# Nanobody design against the signal recognition particle from Phyllobacterium

Target sequence: MKMMPKVLTAFTAIVLLMSAAKGDSLKSMTVASELGAIIASEEFCDLAFDQAAIEAFIEKHVDAADTGFAPTMNMMVESQKFQLNEMKGSAKTAHCAQIRRSAKVNHLIQ

Starting nanobody, numbered sequentially along the chain: QVQLQESGGGLVQAGGSLRLSCAASGSDDPIYVAGWYRQAPGKQREFVAISYDENSEYAGSVKGRFTISRDNAKNTVYLQMNSLEPEDTAVYYCNVALGDGQYWGQGTQVTVSA

In silico complex, binder last:
Amino acid sequence: MKMMPKVLTAFTAIVLLMSAAKGDSLKSMTVASELGAIIASEEFCDLAFDQAAIEAFIEKHVDAADTGFAPTMNMMVESQKFQLNEMKGSAKTAHCAQIRRSAKVNHLIQ
Amino acid sequence: QVQLQESGGGLVQAGGSLRLSCAASGSDDPIYVAGWYRQAPGKQREFVAISYDENSEYAGSVKGRFTISRDNAKNTVYLQMNSLEPEDTAVYYCNVALGDGQYWGQGTQVTVSA
């Protein structure tokens, strides 16, 4: 049994969104949850996302007929913001480093 | 019309357990995201837990003690609350994304006595 604890939780979740560039088959609900987590971190991490890039990402990955996208993303953004208020110090630094990497991979920042 | 029915609250001693339920009716649409929030008297509403896809996330103050789960066949969301503390005393609200809307329950009181 491996007894080496590693901090993979936040990194793993952000890595999954980096993999979102695999194609257009992603479910709108998955896009809403993953993109919502990144968007919620914009102000917290002192980032400024390209708004046109966000729109293009949604247009590419979300079927316009999927009316569940908006309420799903709203709940994800709200819940993530609450959780971020508890994050301080090195945990914040690590989180924001991962958010920046994910945003760059998805072309949401320069 | 979508309605949420919350139940399972009540009075419990510190260290005890309660299980909250939130059942959605009035729609055949699945619950996409489910969450629990709570509000103590004189305080702002705070996040407790959220369940989406195969993931669950918790407020730091309840992590390890509370578990959110769903029964998609019943369109029902649960919050198992263990090792309850007096600071957990609040009205608990479920919140769900279902169909094209977001809905809130009416709230259920949880009181934890010392």

All structures and effects on binding described here were predicted by computer, not measured.

## CDR2 and the adjoining CDR1 residues

The first trial changed the binder's aspartate 53 to proline. This CDR2 residue had only grazed target Met29, Thr30 and Ser33. The modelled interaction got weaker, so the starting design remained the parent, the best design so far and the base for each new trial. Pro53 did pack against target Leu26 and Met29, but its rigid ring may have strained the loop.

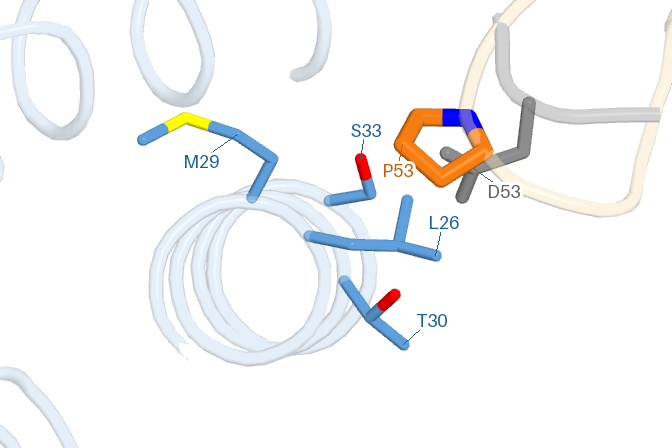
Aspartate 53 to proline near target Leu26, Met29, Thr30 and Ser33, with the old side chain gray, the new one orange and target residues blue. These views use one predicted model apiece and draw its polar contacts as dashes; the text counts only contacts that most of the models share.

The next trial combined isoleucine 50 to aspartate with tyrosine 52 to glycine. Ile50 had rested on target Ser79, and Tyr52 on target Ser33 and Met76. The pair underperformed badly in silico, and no reliable pose emerged. Putting a charge at one packing position while stripping the ring from another probably undermined the CDR2 surface.

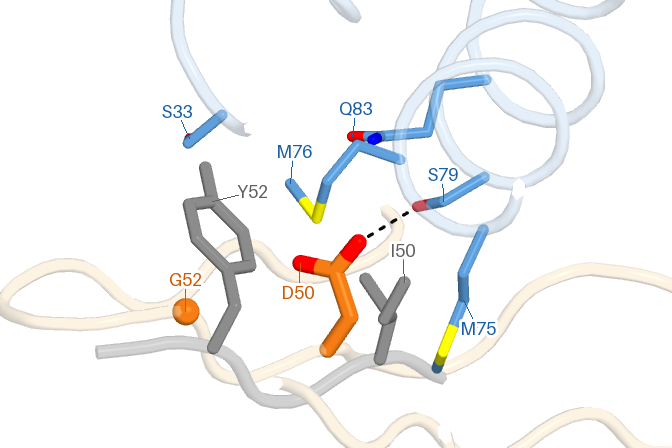
Isoleucine 50 to aspartate and tyrosine 52 to glycine, with target Ser33, Met75, Met76, Ser79 and Gln83.

Valine 33 to phenylalanine was tried together with tyrosine 58 to serine. Val33, in CDR1, had packed against target Thr72 and Met75, whereas Tyr58 only brushed target Gln83. Predicted affinity fell sharply. The variant could not be placed with confidence, leaving no contacts to apportion the loss.

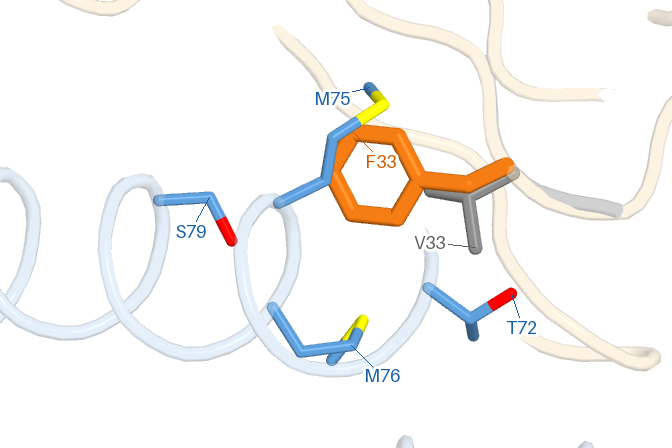
Valine 33 to phenylalanine, laid onto the parent's pose, with target Thr72, Met75, Met76 and Ser79.

Valine 33 to phenylalanine was then made alone, at the same contact with target Thr72 and Met75. The modelled interaction again became much weaker, with no dependable pose. This edit was therefore enough to cause a large loss, most likely because an aromatic ring did not fit so close to the target helix.

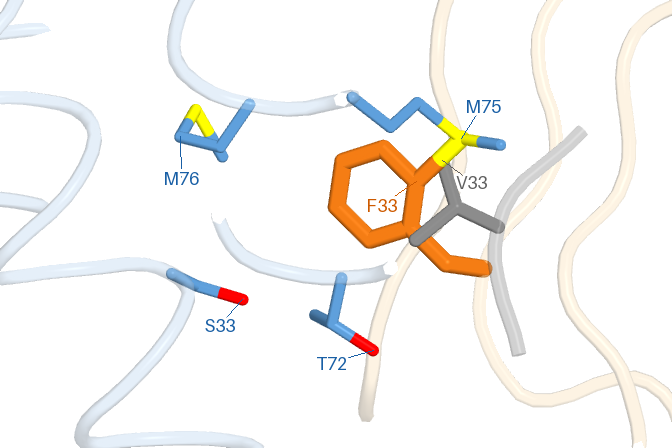
Valine 33 to phenylalanine beside target Ser33, Thr72, Met75 and Met76.

## CDR1 and the edges of the interface

Alanine 34 to glycine came with alanine 59 to glycine. The alanines had lain just within reach of target Met75 and Glu86, respectively. This variant outperformed the parent in silico and replaced it. The glycines made the same marginal contacts, which did not explain the gain. Extra backbone freedom may have helped, but neither edit was tested alone.

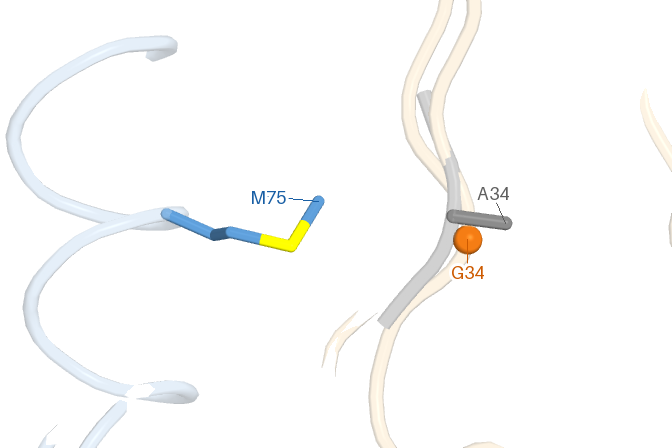
Alanine 34 to glycine near target Met75.

Tyrosine 32 to arginine replaced a CDR1 ring that had lain against target Met29 and Gly68. Predicted affinity increased, and the arginine was carried forward. Arg32 formed a salt bridge with Asp66, in a target loop. The binder's Tyr52 and Asp53 also settled against target Met29, although Asp53 lost a hydrogen bond to target Thr30. A long, positive side chain seemed well suited to reach the acidic loop while its neighbours covered the methionine.

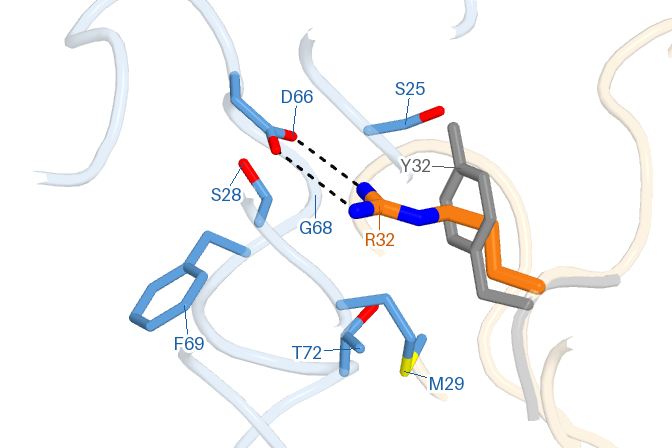
Tyrosine 32 to arginine among target Ser28, Met29, Asp66, Gly68 and Thr72.

Glycine 35 to proline altered a residue that had scarcely met target Met75. The result was a weaker modelled interaction, and the glycine stayed. Pro35 packed on that methionine, while the binder's Ile50 shifted from target Ser79 to Met76. Proline lacks a backbone NH, so it may have disturbed the strand and displaced nearby side chains.

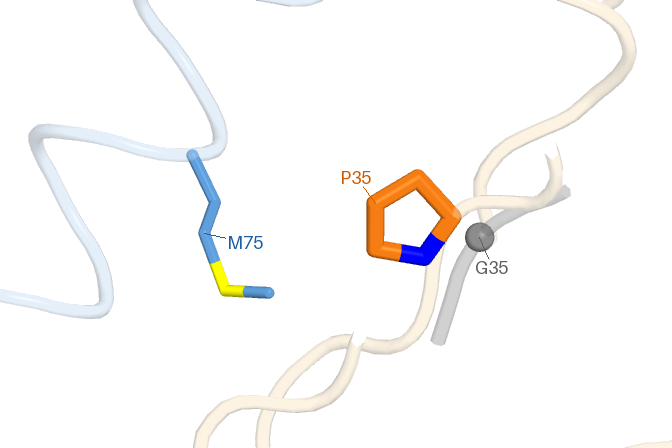
Glycine 35 to proline next to target Met75.

Arginine 32 to serine was paired with aspartate 53 to threonine. Arg32 had held the salt bridge to target Asp66, and Asp53 had packed on target Met29. Predicted affinity decreased steeply. Ser32 hydrogen-bonded to target Thr72 instead, and Thr53 kept the Met29 contact, but the binder's Tyr52 lost its own. The missing salt bridge was a plausible cause, though the threonine may have contributed.

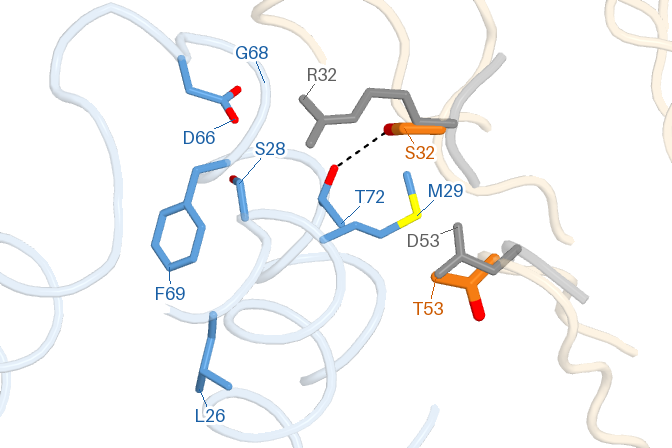
Arginine 32 to serine and aspartate 53 to threonine, with target Leu26, Met29, Asp66 and Thr72.

Arginine 32 to histidine changed only the partner of target Asp66. It underperformed the parent in silico. His32 merely skimmed target Met29, Gly68 and Thr72, and the binder's Tyr52 again came away from Met29. Histidine is shorter and mostly uncharged at neutral pH, which probably left it unable to stand in for arginine.

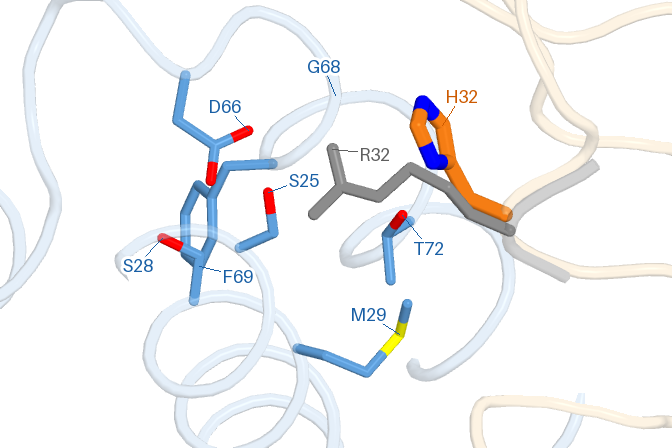
Arginine 32 to histidine among target Met29, Asp66, Gly68 and Thr72.

## CDR3 and its neighbours

Glutamine 102 to asparagine shortened a CDR3 side chain that had hydrogen-bonded to target Asn74 and packed on Met75. Predicted affinity was essentially unchanged, and the parent was kept. Asn102 turned to target Pro71, packing on it and bonding to its backbone, while the binder's Ile50 and Ala97 picked up Met75. The new contacts apparently offset the old.

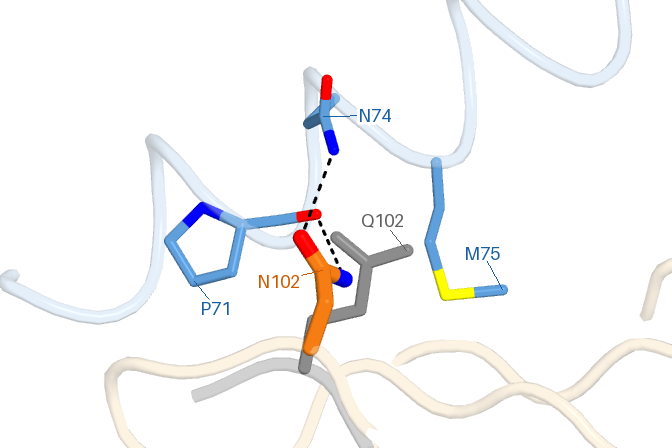
Glutamine 102 to asparagine beside target Pro71, Asn74 and Met75.

One trial joined tyrosine 52 to tryptophan with aspartate 100 to isoleucine. Tyr52 had covered target Met29, Ser33 and Met76, and Asp100 had leaned on Thr67 in the target loop. The modelled interaction weakened greatly. Both replacements kept those partners, and the binder's Arg32 and Ala97 gained packing on target Gly68 and Met75, respectively. The contacts thus offered no explanation.

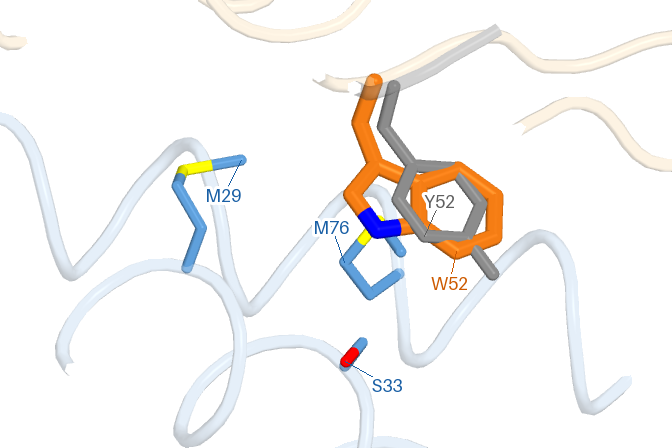
Tyrosine 52 to tryptophan against target Met29, Ser33 and Met76.

Proline 30 to lysine accompanied glycine 101 to proline. Pro30, in CDR1, had made no lasting contact with the target, and Gly101 had lightly touched target Pro71. This variant fell far below the parent in silico and had no trustworthy pose. Proline and glycine both shape backbones, so either edit could have distorted its loop.

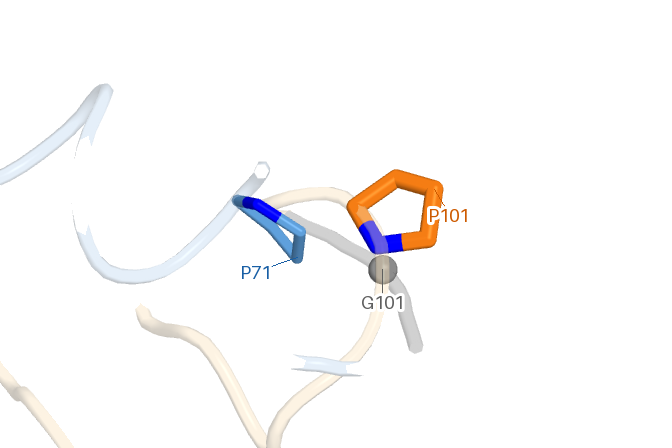
Glycine 101 to proline, laid onto the parent's pose, near target Pro71.

## The face over target Met75 and Ser79

Isoleucine 50 to threonine put a smaller, polar residue at the contact with target Ser79. A large decrease in predicted affinity followed. Thr50 hardly reached the serine, suggesting that the position needed more hydrophobic bulk.

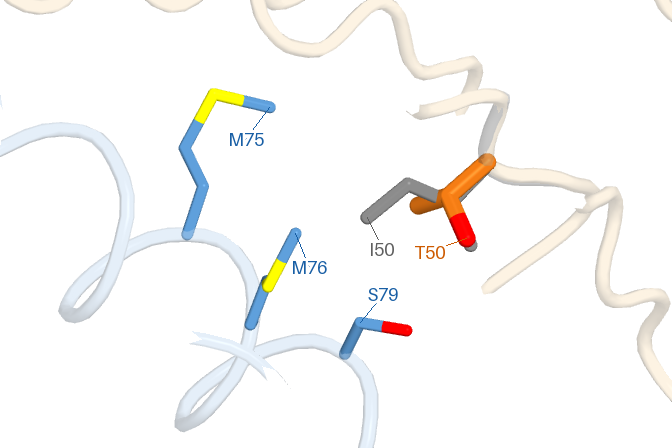
Isoleucine 50 to threonine near target Met75, Met76 and Ser79.

Isoleucine 50 to valine trimmed the same Ser79-facing side chain by one carbon and kept it nonpolar. The modelled interaction became far weaker here too. Val50 still packed on target Ser79, the binder's Ala97 gained target Met75, and its Gln102 bonded to target Glu78. These contacts did not account for the loss, but both trials pointed to a need for isoleucine's full volume.

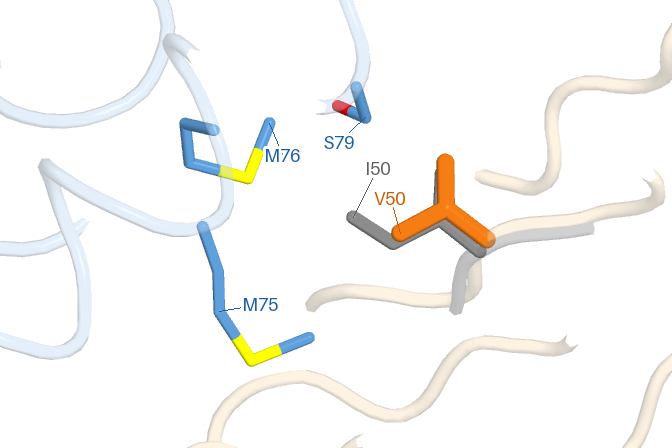
Isoleucine 50 to valine near target Met75, Met76 and Ser79.

Valine 33 to serine was combined with glutamate 57 to leucine. In this parent, Val33 sat among target Met29, Thr72, Met75 and Met76, while Glu57 hydrogen-bonded to target Gln80 and Gln83. Predicted affinity dropped heavily. Ser33 of the binder bonded to Thr72 and packed only on Met75, and Leu57 scarcely met the glutamines. The binder's Ile50 gained target Met75, but its Gly60 lost a backbone hydrogen bond to target Glu86. Each edit probably mismatched its surroundings, one polar among methionines and the other nonpolar beside amides.

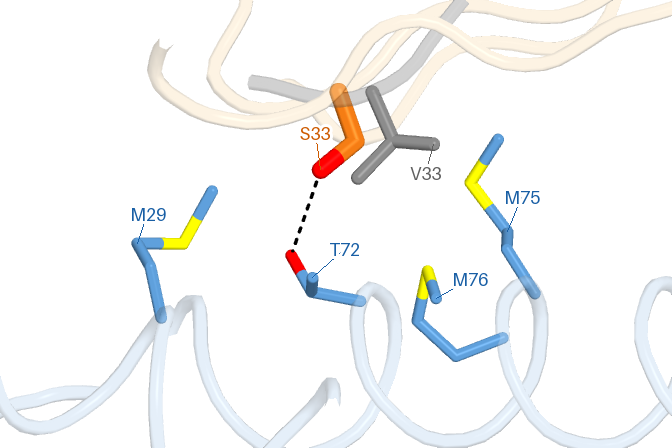
Valine 33 to serine among target Met29, Thr72, Met75 and Met76.

Glycine 35 to aspartate went in with alanine 97 to serine. Gly35 had been at the fringe of target Met75, and Ala97 in light contact with target Pro71, Thr72 and Met75. The variant underperformed by a wide margin in silico and yielded no credible pose. Polar groups, especially a charge, may have been costly to bury beside the methionine.

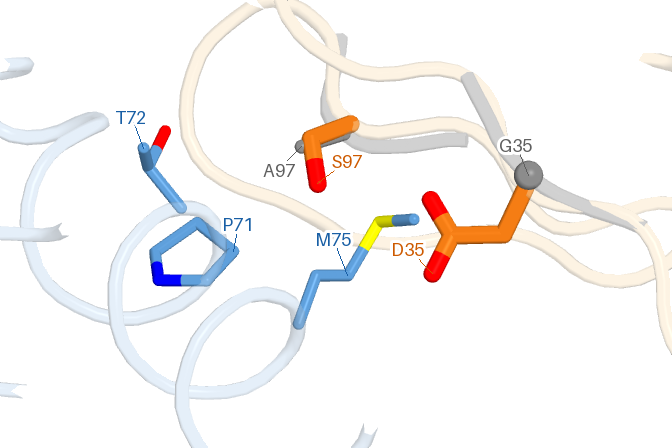
Alanine 97 to serine and glycine 35 to aspartate, laid onto the parent's pose, with target Pro71, Thr72 and Met75.

## The CDR3 and CDR2 flanks

Glutamine 102 to glutamate added a negative charge to the side chain that had bonded to target Asn74 and packed on Met75. The modelled interaction got stronger, making this variant the parent. Glu102 kept both contacts. Its carboxylate may have accepted the asparagine's hydrogen bond more strongly, although no new partner appeared to explain the gain.

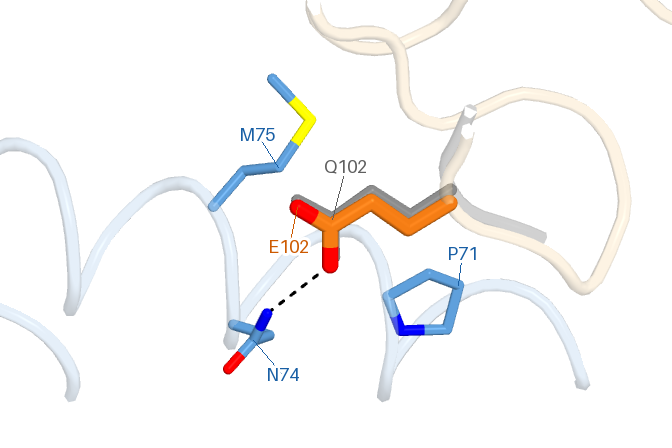
Glutamine 102 to glutamate beside target Pro71, Asn74 and Met75.

Leucine 98 to isoleucine altered a CDR3 residue with no consistent target contact. The variant performed about as well as the parent in silico and was not adopted. Ile98 likewise stayed clear of the target, which probably explained the tolerance, although the binder's Val33 lost its packing on target Thr72.

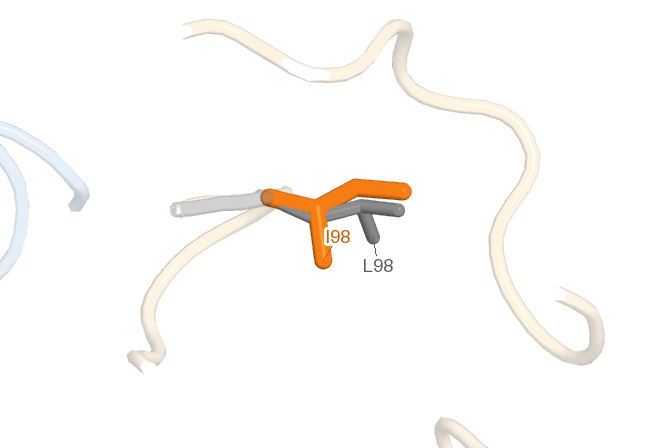
Leucine 98 to isoleucine, with the parent laid onto the new pose and no target residue close enough to draw.

Tyrosine 52 to tryptophan was paired with glutamate 57 to glutamine. Tyr52 had packed on target Met29, Ser33 and Met76, and Glu57 had bonded to target Gln80 and Gln83. Predicted affinity held about level, and the parent stood. All those contacts survived, Gln57 added packing on Gln83, and the binder's Ile50 gained target Met76. Tryptophan's acceptability here cast suspicion on aspartate 100 to isoleucine in the earlier pairing, though neither edit was isolated.

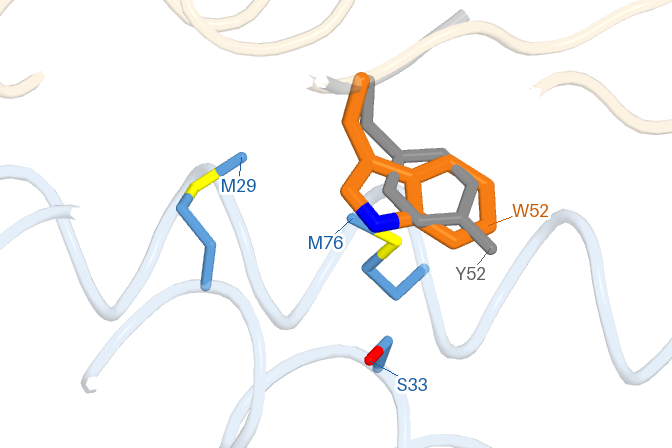
Tyrosine 52 to tryptophan against target Met29, Ser33 and Met76.

## The resulting interface

The best design carried tyrosine 32 to arginine, alanine 34 to glycine, alanine 59 to glycine and glutamine 102 to glutamate. It far outperformed the starting nanobody in silico, with a confidently predicted interface.

Its sequence: QVQLQESGGGLVQAGGSLRLSCAASGSDDPIRVGGWYRQAPGKQREFVAISYDENSEYGGSVKGRFTISRDNAKNTVYLQMNSLEPEDTAVYYCNVALGDGEYWGQGTQVTVSA

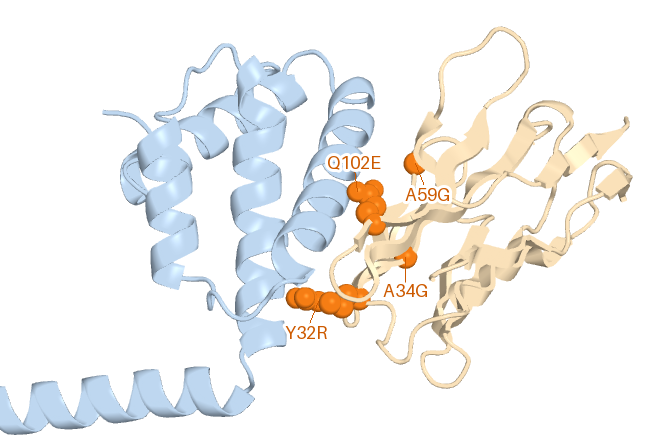
The whole final complex, with the target pale blue, the binder pale orange and the side chains that differ from the start as orange spheres.

The predictions favored a closely fitted hydrophobic centre over the target's helices. Binder position 33 suited a compact nonpolar valine against target Thr72, Met75 and Met76. Position 50 needed isoleucine against target Ser79, and position 52 suited an aromatic ring over target Met29, Ser33 and Met76. The binder's Tyr37 and Phe47 covered target Phe82, and its Asn95 lay on target Met75, though these three were never varied.

Around that centre, the predictions favored polar side chains with enough reach. Arginine at binder position 32 paired with target Asp66 and hydrogen-bonded to Ser28, while glutamate at 102 engaged target Asn74. Glutamate, or possibly glutamine, at 57 served target Gln80 and Gln83. Glycines at 34 and 59 were favored as a pair.

The edits to avoid, by these predictions, were phenylalanine at binder position 33, smaller residues at 50, histidine in place of Arg32, and proline at 35 or 53. Polar substitutions facing target Met75 and nonpolar ones at 57 or 100 were also suspect, although they were seen only in combination.